A tyrosine set in a helix is the landmark of this site, and each CDR loop of the starting nanobody reaches toward it. It belongs to our target, a Knr4/Smi1-like domain-containing protein. All structures and binding effects here come from computer prediction, with nothing measured.

Target sequence: MDKDKVLDELKHIETSRAIKLPSAYKKFLSEEIQDKEVYEIKNKQGDSVYIFNYLDVVERNETYTIHDVEPDYFLIGQDGDLGYFICIKDSSDKIYSLDLGALGSLDMDEEAKDLYDLRA

Starting nanobody (VHH): QVQLQESGGGLVQAGGSLRLSCAASGSDFRVLWTGWYRQAPGKEREQVAGIFISGLTLYADSVKGRFTISRDNDTVYLQMNSLKPEDTAVYYCAAIFHSVNSPGPASIYWGQGTQVTVSS

Computed backbone of the complex, before any changes:
């Protein structure tokens, strides 16, 4: 898979959805994941967190209608019921989490400075 | 190994009601989200309603107030009231499972579809 192809597709996501994706997130997808169908990281607690590739991230945000229930956030991965998010309303690389059952009703929990920091 | 089976479609006059069912079967899985989609001839498939394992529900604007999604154990229902000819379509059940035996982010699985025809 071509790193530049992934970056072009992420740019398309940004323009089509009128959002700005954080730099560390784009770097991670283009360099670490590319088109891998399953990408697992271990967080510092030893939990398996699965990070969506550039295709799956679009599908999951559409399927869960994240833009309607959490318009300031973009879902980037999950560990079962626990969703992992970035904020699309600031320039922050921070990673957040929220139980998918609490969408629209609870505040996000801050997890890490960026995806590289989330990884143990 | 997980299978989705829709039922309850048929022919109904405008103003009538139908109740669709989606039964999930298989072993060692946990349903995270279930949704109903529809596709009319010559049109793209569209999401109609969705329900998270938590019970959070989502609806397309075109069906709000007329359709109700609900879940009883492993069966998800779509109650369709005040049906209109424009509701005519093949209705598909879709679900996102977390499988104990498969690592990675859950994929969407689709049923075979059930025809709903609303006569004027």
């Amino acid at each position: 898979m071509d790193k530049d192809k992934v970056l072009d597709e992420l740019k398309h996501i940004e323009t089509s959805r009128a959002i700005k994706l954080p730099s560390a997130y784009k770097k991670f997808l283009s360099e670490e994941i590319q088109d891998k169908e399953v990408y697992e990281i271990k967080n510092k607690q030893g939990d398996s967190v699965y990070i969506f590739n550039y295709l799956d991230v679009v599908e999951r945000n559409e399927t869960y209608t994240i833009h309607d229930v959490e318009p300031d956030y973009f879902l980037i991965g999950q560990d079962g019921d626990l969703g992992y998010f970035i904020c699309i309303k600031d320039s922050s690389d921070k990673i957040y989490s929220l139980d998918l059952g609490a969408l629209g009703s609870l505040d996000m929990d801050e997890e890490a400075k960026d995806l590289y920091d989330l990884r143990a | 190994q997980v299978q989705l089976q829709e039922s309850g479609g048929g022919l109904v006059q405008a103003g009538g009601s139908l109740r669709l069912s989606c039964a999930a079967s298989g072993s060692d899985f946990r349903v995270l989200w279930t949704g109903w989609y529809r596709q009319a001839p010559g049109k793209e498939r569209e999401q109609v309603a969705g329900i998270f394992i938590s019970g959070l529900t989502l609806y397309a604007d075109s069906v709000k107030g007329r359709f109700t999604i609900s879940r009883d154990n492993d069966t998800v229902y779509l109650q369709m009231n005040s049906l209109k000819p424009e509701d005519t379509a093949v209705y598909y059940c879709a679900a996102i499972f977390h499988s104990v035996n498969s690592p990675g982010p859950a994929s969407i699985y689709w049923g075979q579809g059930t025809q709903v025809t609303v006569s004027s």

Residues are numbered sequentially along each chain, without an antibody numbering scheme. The landmark is target Tyr64, touched by binder Trp33, Phe52 and Ile96. Nearby, the target offers Arg60, Thr63, a nonpolar stretch around Gly101 and Leu103, and an acidic loop residue, Asp81, which forms a salt bridge with binder Arg30. Each variant makes one replacement in the current lead, the best design so far.

When isoleucine 96 to valine is modeled, the complex with the target is destabilized. In CDR3, Ile96 rests against target Arg60 and Tyr64, whereas valine only grazes them and Thr63. Valine keeps the branched, nonpolar character but is one carbon shorter, so the likely problem is reach. Ile96 stays.

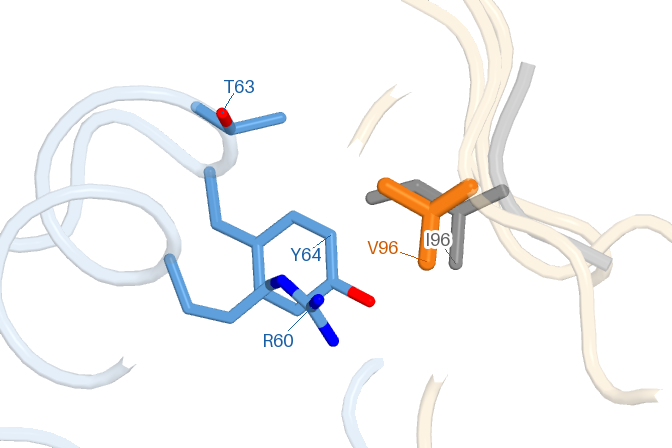
Binder isoleucine 96 (gray, old) to valine (orange, new), with target Arg60, Thr63 and Tyr64 in blue. Only one of the repeated predictions is pictured each time, with dashes for its possible hydrogen bonds; the text follows the consensus of the predictions, so the two can differ.

The complex bearing tryptophan 33 to isoleucine is likely far looser than that of the current lead. Trp33, in CDR1, lays its broad ring system against target Thr63 and Tyr64. With isoleucine, the binder cannot be placed reliably, so there are no new contacts to read. A compact aliphatic group probably cannot cover the same surface.

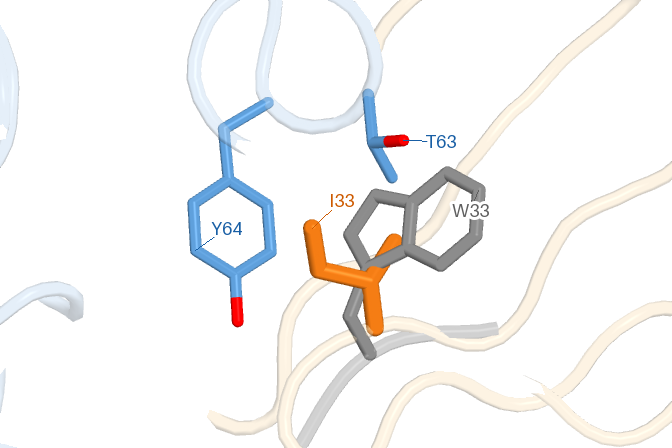
Tryptophan 33 to isoleucine, overlaid on the earlier pose beside target Thr63 and Tyr64.

Predicted affinity improves with isoleucine 53 to serine. This CDR2 position only brushes target Asp81, both before and after, while binder Leu58 loses its contact with target Thr65. The contacts do not explain the gain, though a small polar group is plausibly a better neighbor for a carboxylate than a hydrocarbon is. Ser53 is carried forward.

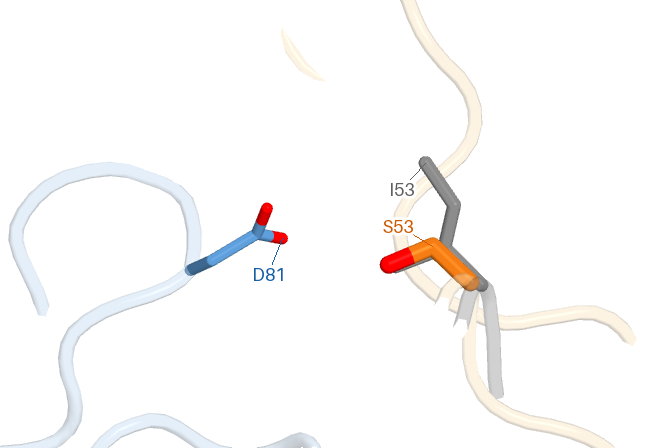
Isoleucine 53 to serine, next to target Asp81.

For binding the target, leucine 56 to glycine presumably makes the binder far inferior to the current lead. Leu56, in CDR2, sits lightly against target Leu100, Gly101 and Leu103, and the glycine variant yields no dependable model of the complex. Even light nonpolar cover may matter here, or glycine may leave the loop too flexible.

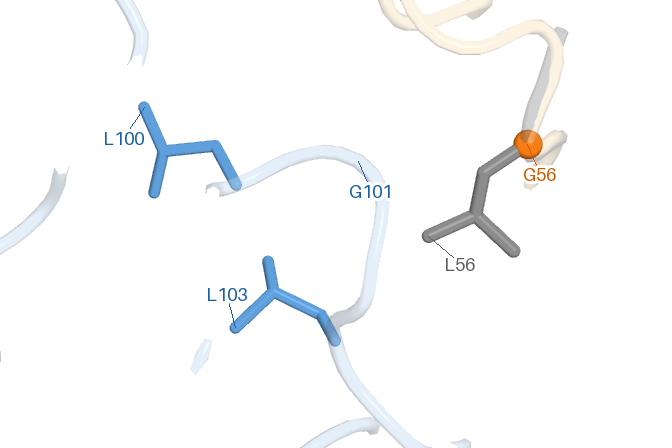
Leucine 56 to glycine, overlaid on the earlier pose with target Leu100, Gly101 and Leu103.

Modeling phenylalanine 52 to tyrosine strongly destabilizes the complex. Binder Phe52, in CDR2, nestles among target Tyr64, Leu100 and Leu103; with tyrosine, no trustworthy arrangement emerges. The only addition is a hydroxyl, which probably finds neither room nor a hydrogen-bond partner in these largely nonpolar surroundings.

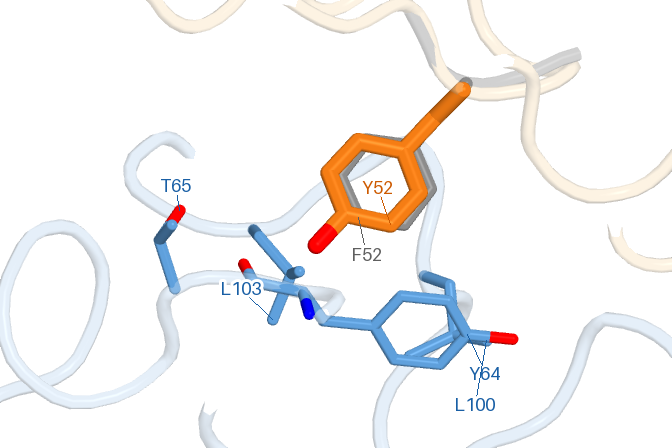
Phenylalanine 52 to tyrosine, overlaid on the earlier pose with target Tyr64, Thr65, Leu100 and Leu103.

With serine 54 to methionine, the complex is likely much looser than with the current lead. Ser54, in CDR2, lies against target Gly101. Methionine touches both Gly101 and Ala102, and binder Leu32 gains contact with target Asp81. Notice that added contact need not mean a better design. A target glycine lets the binder approach its backbone closely, and a long side chain may obstruct that approach.

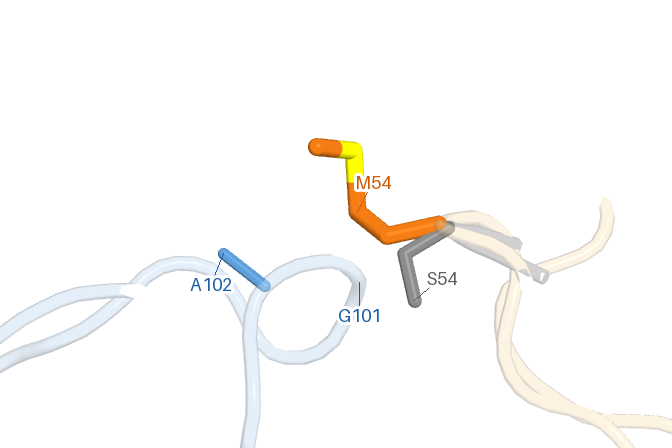
Serine 54 to methionine near target Gly101 and Ala102, with the old binder overlaid on the new pose.

Serine 54 to glycine raises the predicted affinity. Position 54 now only skims target Gly101, and binder Leu56 settles against that residue, while binder Pro105 loses contact with target Val38. Taken with the methionine result, this suggests that less bulk at 54 lets the loop seat better, perhaps helped by glycine's backbone freedom. Gly54 joins Ser53 in the current lead.

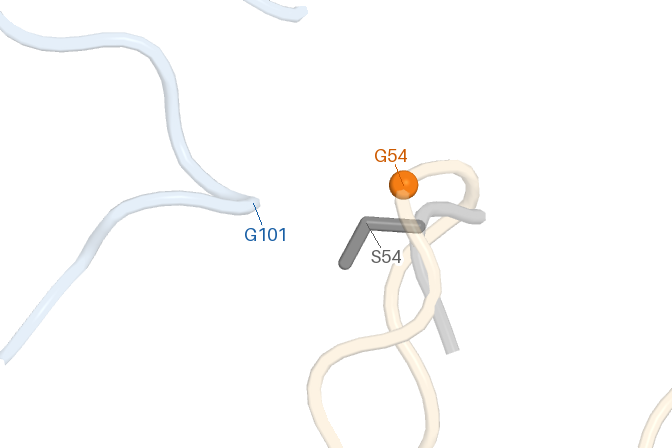
Serine 54 to glycine, beside target Gly101.

Tryptophan 33 to leucine presumably leaves a far weaker binder than the current lead. Leucine keeps the contact with target Tyr64 but gives up Thr63, and the nanobody shifts. Binder Phe52 leaves Tyr64 and, along with Leu56, meets target Val69, while binder Arg30 presses against Asp81. Binder Leu32 loses target Gly80, and framework Gln47 loses its hydrogen bond to the Thr63 backbone. The tryptophan thus seems to help position the whole binder.

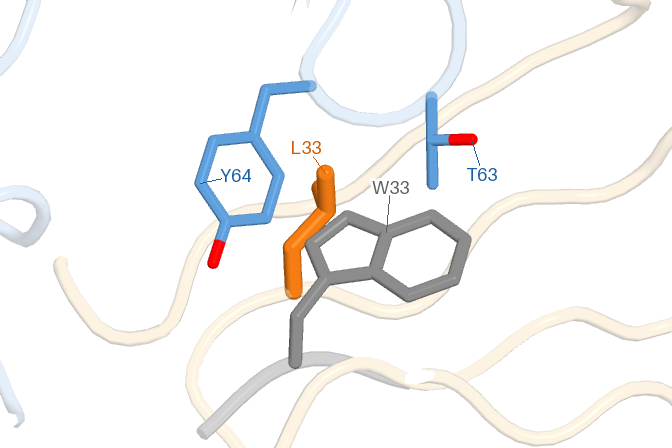
Tryptophan 33 to leucine, with target Thr63 and Tyr64.

When tryptophan 33 to tyrosine is modeled, the complex is greatly destabilized. The contacts with target Thr63 and Tyr64 give way to an uncertain placement of the binder. Aromatic character alone is apparently insufficient; as with isoleucine and leucine, the size and shape of the fused rings seem to be what is missing.

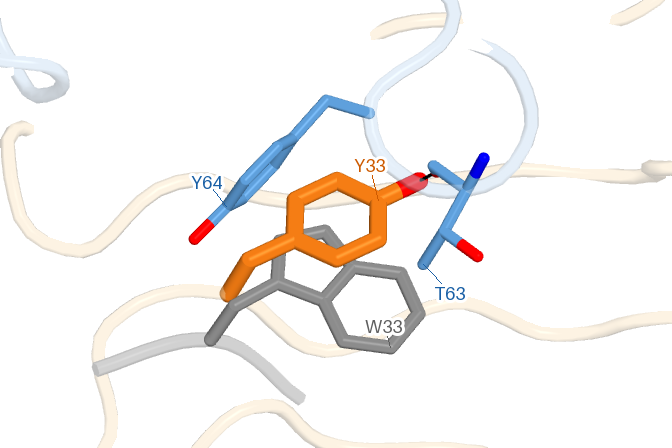
Tryptophan 33 to tyrosine, with target Thr63 and Tyr64.

The binder bearing serine 53 to glutamate likely forms a far looser complex. In the current lead, which now includes Gly54, Ser53 hydrogen-bonds to target Asp81. The glutamate variant has no credible binding geometry. A reasonable inference is that a longer, negative side chain both removes the donor and repels the aspartate.

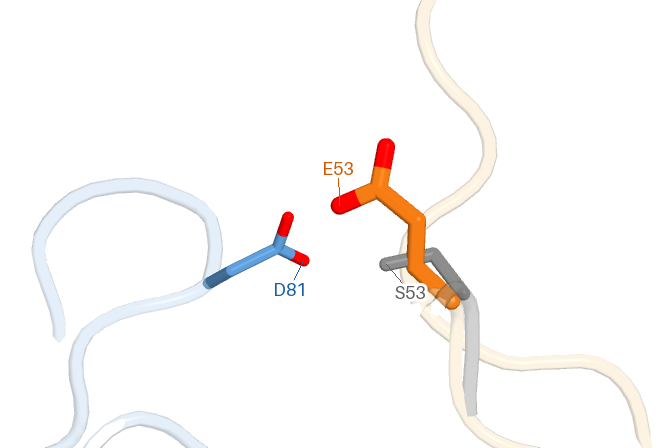
Serine 53 to glutamate, overlaid on the earlier pose next to target Asp81.

Predicted affinity falls sharply with alanine 106 to arginine. Ala106, in CDR3, hydrogen-bonds through its backbone to target Arg60, and with arginine the model no longer settles on a reliable complex. A backbone bond needs close approach, which a bulky side chain may prevent. A positive charge near Arg60 could add to the cost.

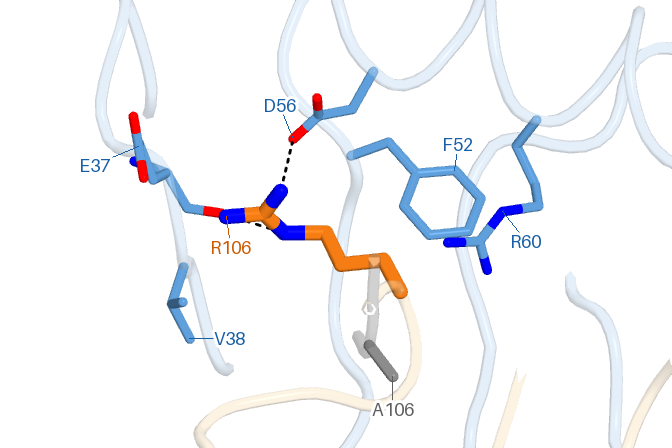
Alanine 106 to arginine, with target Glu37, Val38, Phe52, Asp56 and Arg60.

Leucine 58 to tryptophan presumably puts the binder about on par with the current lead. Leu58, in CDR2, touches target Val69; tryptophan instead lies against Thr65 and Asp68 and hydrogen-bonds to the latter. Binder Leu32 picks up target Asp81, and binder Leu56 trades target Gly101 for Val69, but the bond from Ser53 to Asp81 disappears. Gains and losses appear to cancel, and Leu58 is retained.

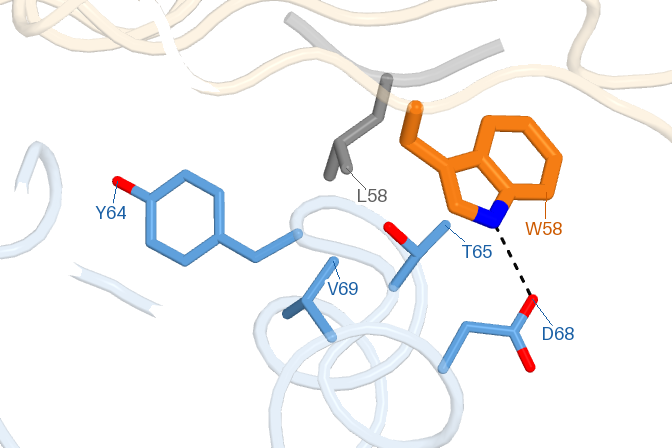
Leucine 58 to tryptophan, with target Tyr64, Thr65, Asp68 and Val69.

Modeling serine 53 to threonine destabilizes the complex. Threonine also has a hydroxyl, yet it loses the hydrogen bond to target Asp81 and holds no consistent target contact. Binder Leu56 leaves target Gly101, and new contacts from binder Pro103 and the Gly104 backbone to target Tyr50 do not make up the difference. Threonine branches next to the backbone, as the original isoleucine does, which may suit this spot poorly.

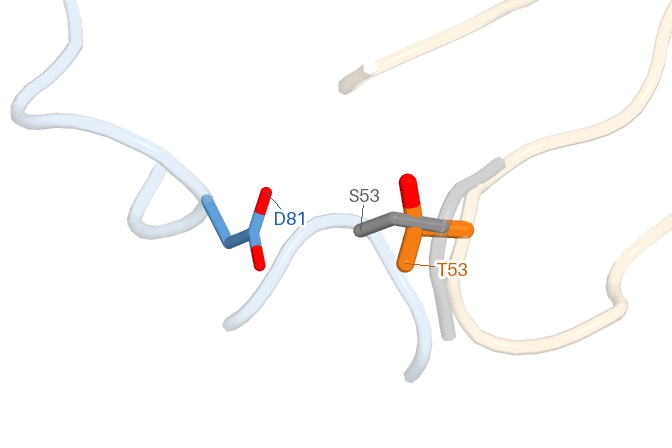
Serine 53 to threonine, beside target Asp81.

With alanine 106 to glycine, the complex is likely tighter than with the current lead. The backbone hydrogen bond to target Arg60 survives, and neighboring binder Pro105 adds its own backbone bond to that arginine. Removing the methyl probably lets CDR3 adjust around Arg60, consistent with the poor showing of a bulky residue here. Gly106 is carried forward.

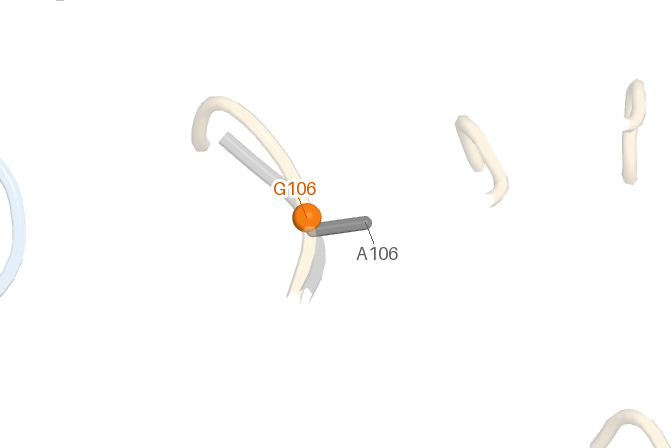
Alanine 106 to glycine, with no target residue near enough to be drawn.

Predicted affinity is severely compromised by phenylalanine 52 to threonine. Threonine still touches target Tyr64 but no longer reaches Leu100 or Leu103, and binder Leu56 loses target Gly101. Together with the tyrosine result, this suggests a spot that needs filling with a large, wholly nonpolar group. Phe52 stays.

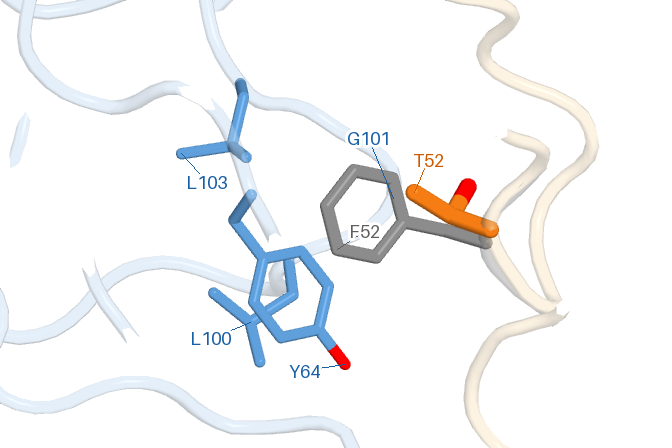
Phenylalanine 52 to threonine, with target Tyr64, Leu100, Gly101 and Leu103.

Tryptophan 33 to lysine presumably makes the binder far inferior to the current lead. Where tryptophan covers target Thr63 and Tyr64, lysine gives no placement we can trust. A thin, flexible chain probably cannot stand in for the broad rings, and burying its charge would carry a further cost.

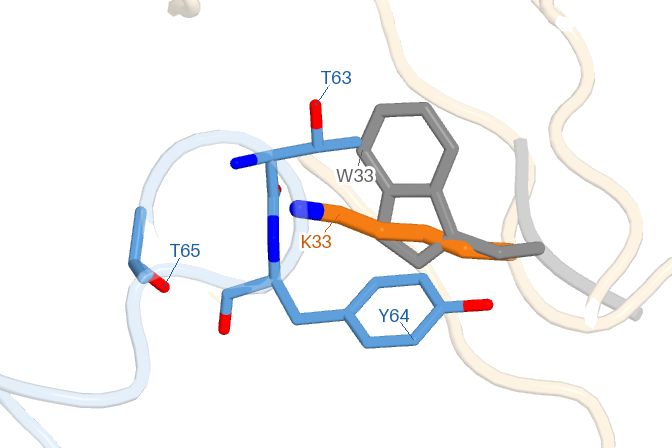
Tryptophan 33 to lysine, overlaid on the earlier pose with target Thr63, Tyr64 and Thr65.

The best design overall combines isoleucine 53 to serine, serine 54 to glycine and alanine 106 to glycine. It is predicted to bind far better than the starting nanobody, and its interface is modeled with confidence.

Final sequence: QVQLQESGGGLVQAGGSLRLSCAASGSDFRVLWTGWYRQAPGKEREQVAGIFSGGLTLYADSVKGRFTISRDNDTVYLQMNSLKPEDTAVYYCAAIFHSVNSPGPGSIYWGQGTQVTVSS

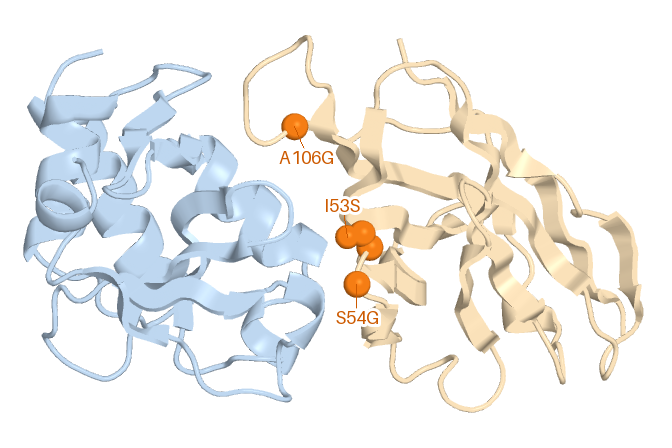
The final complex, with the target in pale blue, the binder in pale orange and side chains that differ from the start as orange spheres.

What does this target want from a binder? The predictions favor a nonpolar core around target Tyr64: binder Trp33 spanning Thr63 and Tyr64, binder Phe52 reaching Leu100 and Leu103, and binder Ile96 meeting Arg60. Binder Leu56 is also worth keeping, over target Gly101 and Leu103. Around this core they favor small residues, with serine at binder position 53 to bond with target Asp81, glycine at 54 near target Gly101, and glycine at 106, where the CDR3 backbone engages target Arg60. The Arg30 salt bridge and Gln47 hydrogen bond appear in both the starting and final models, though neither residue is varied, and position 58 accepts leucine or tryptophan.

The predictions argue against shrinking the core side chains, adding a hydroxyl to binder Phe52, placing a branched or acidic residue at 53, and putting bulk at 54 or 106. They favor keeping the large anchors intact and trimming nearby loop positions so that those loops can fit the target.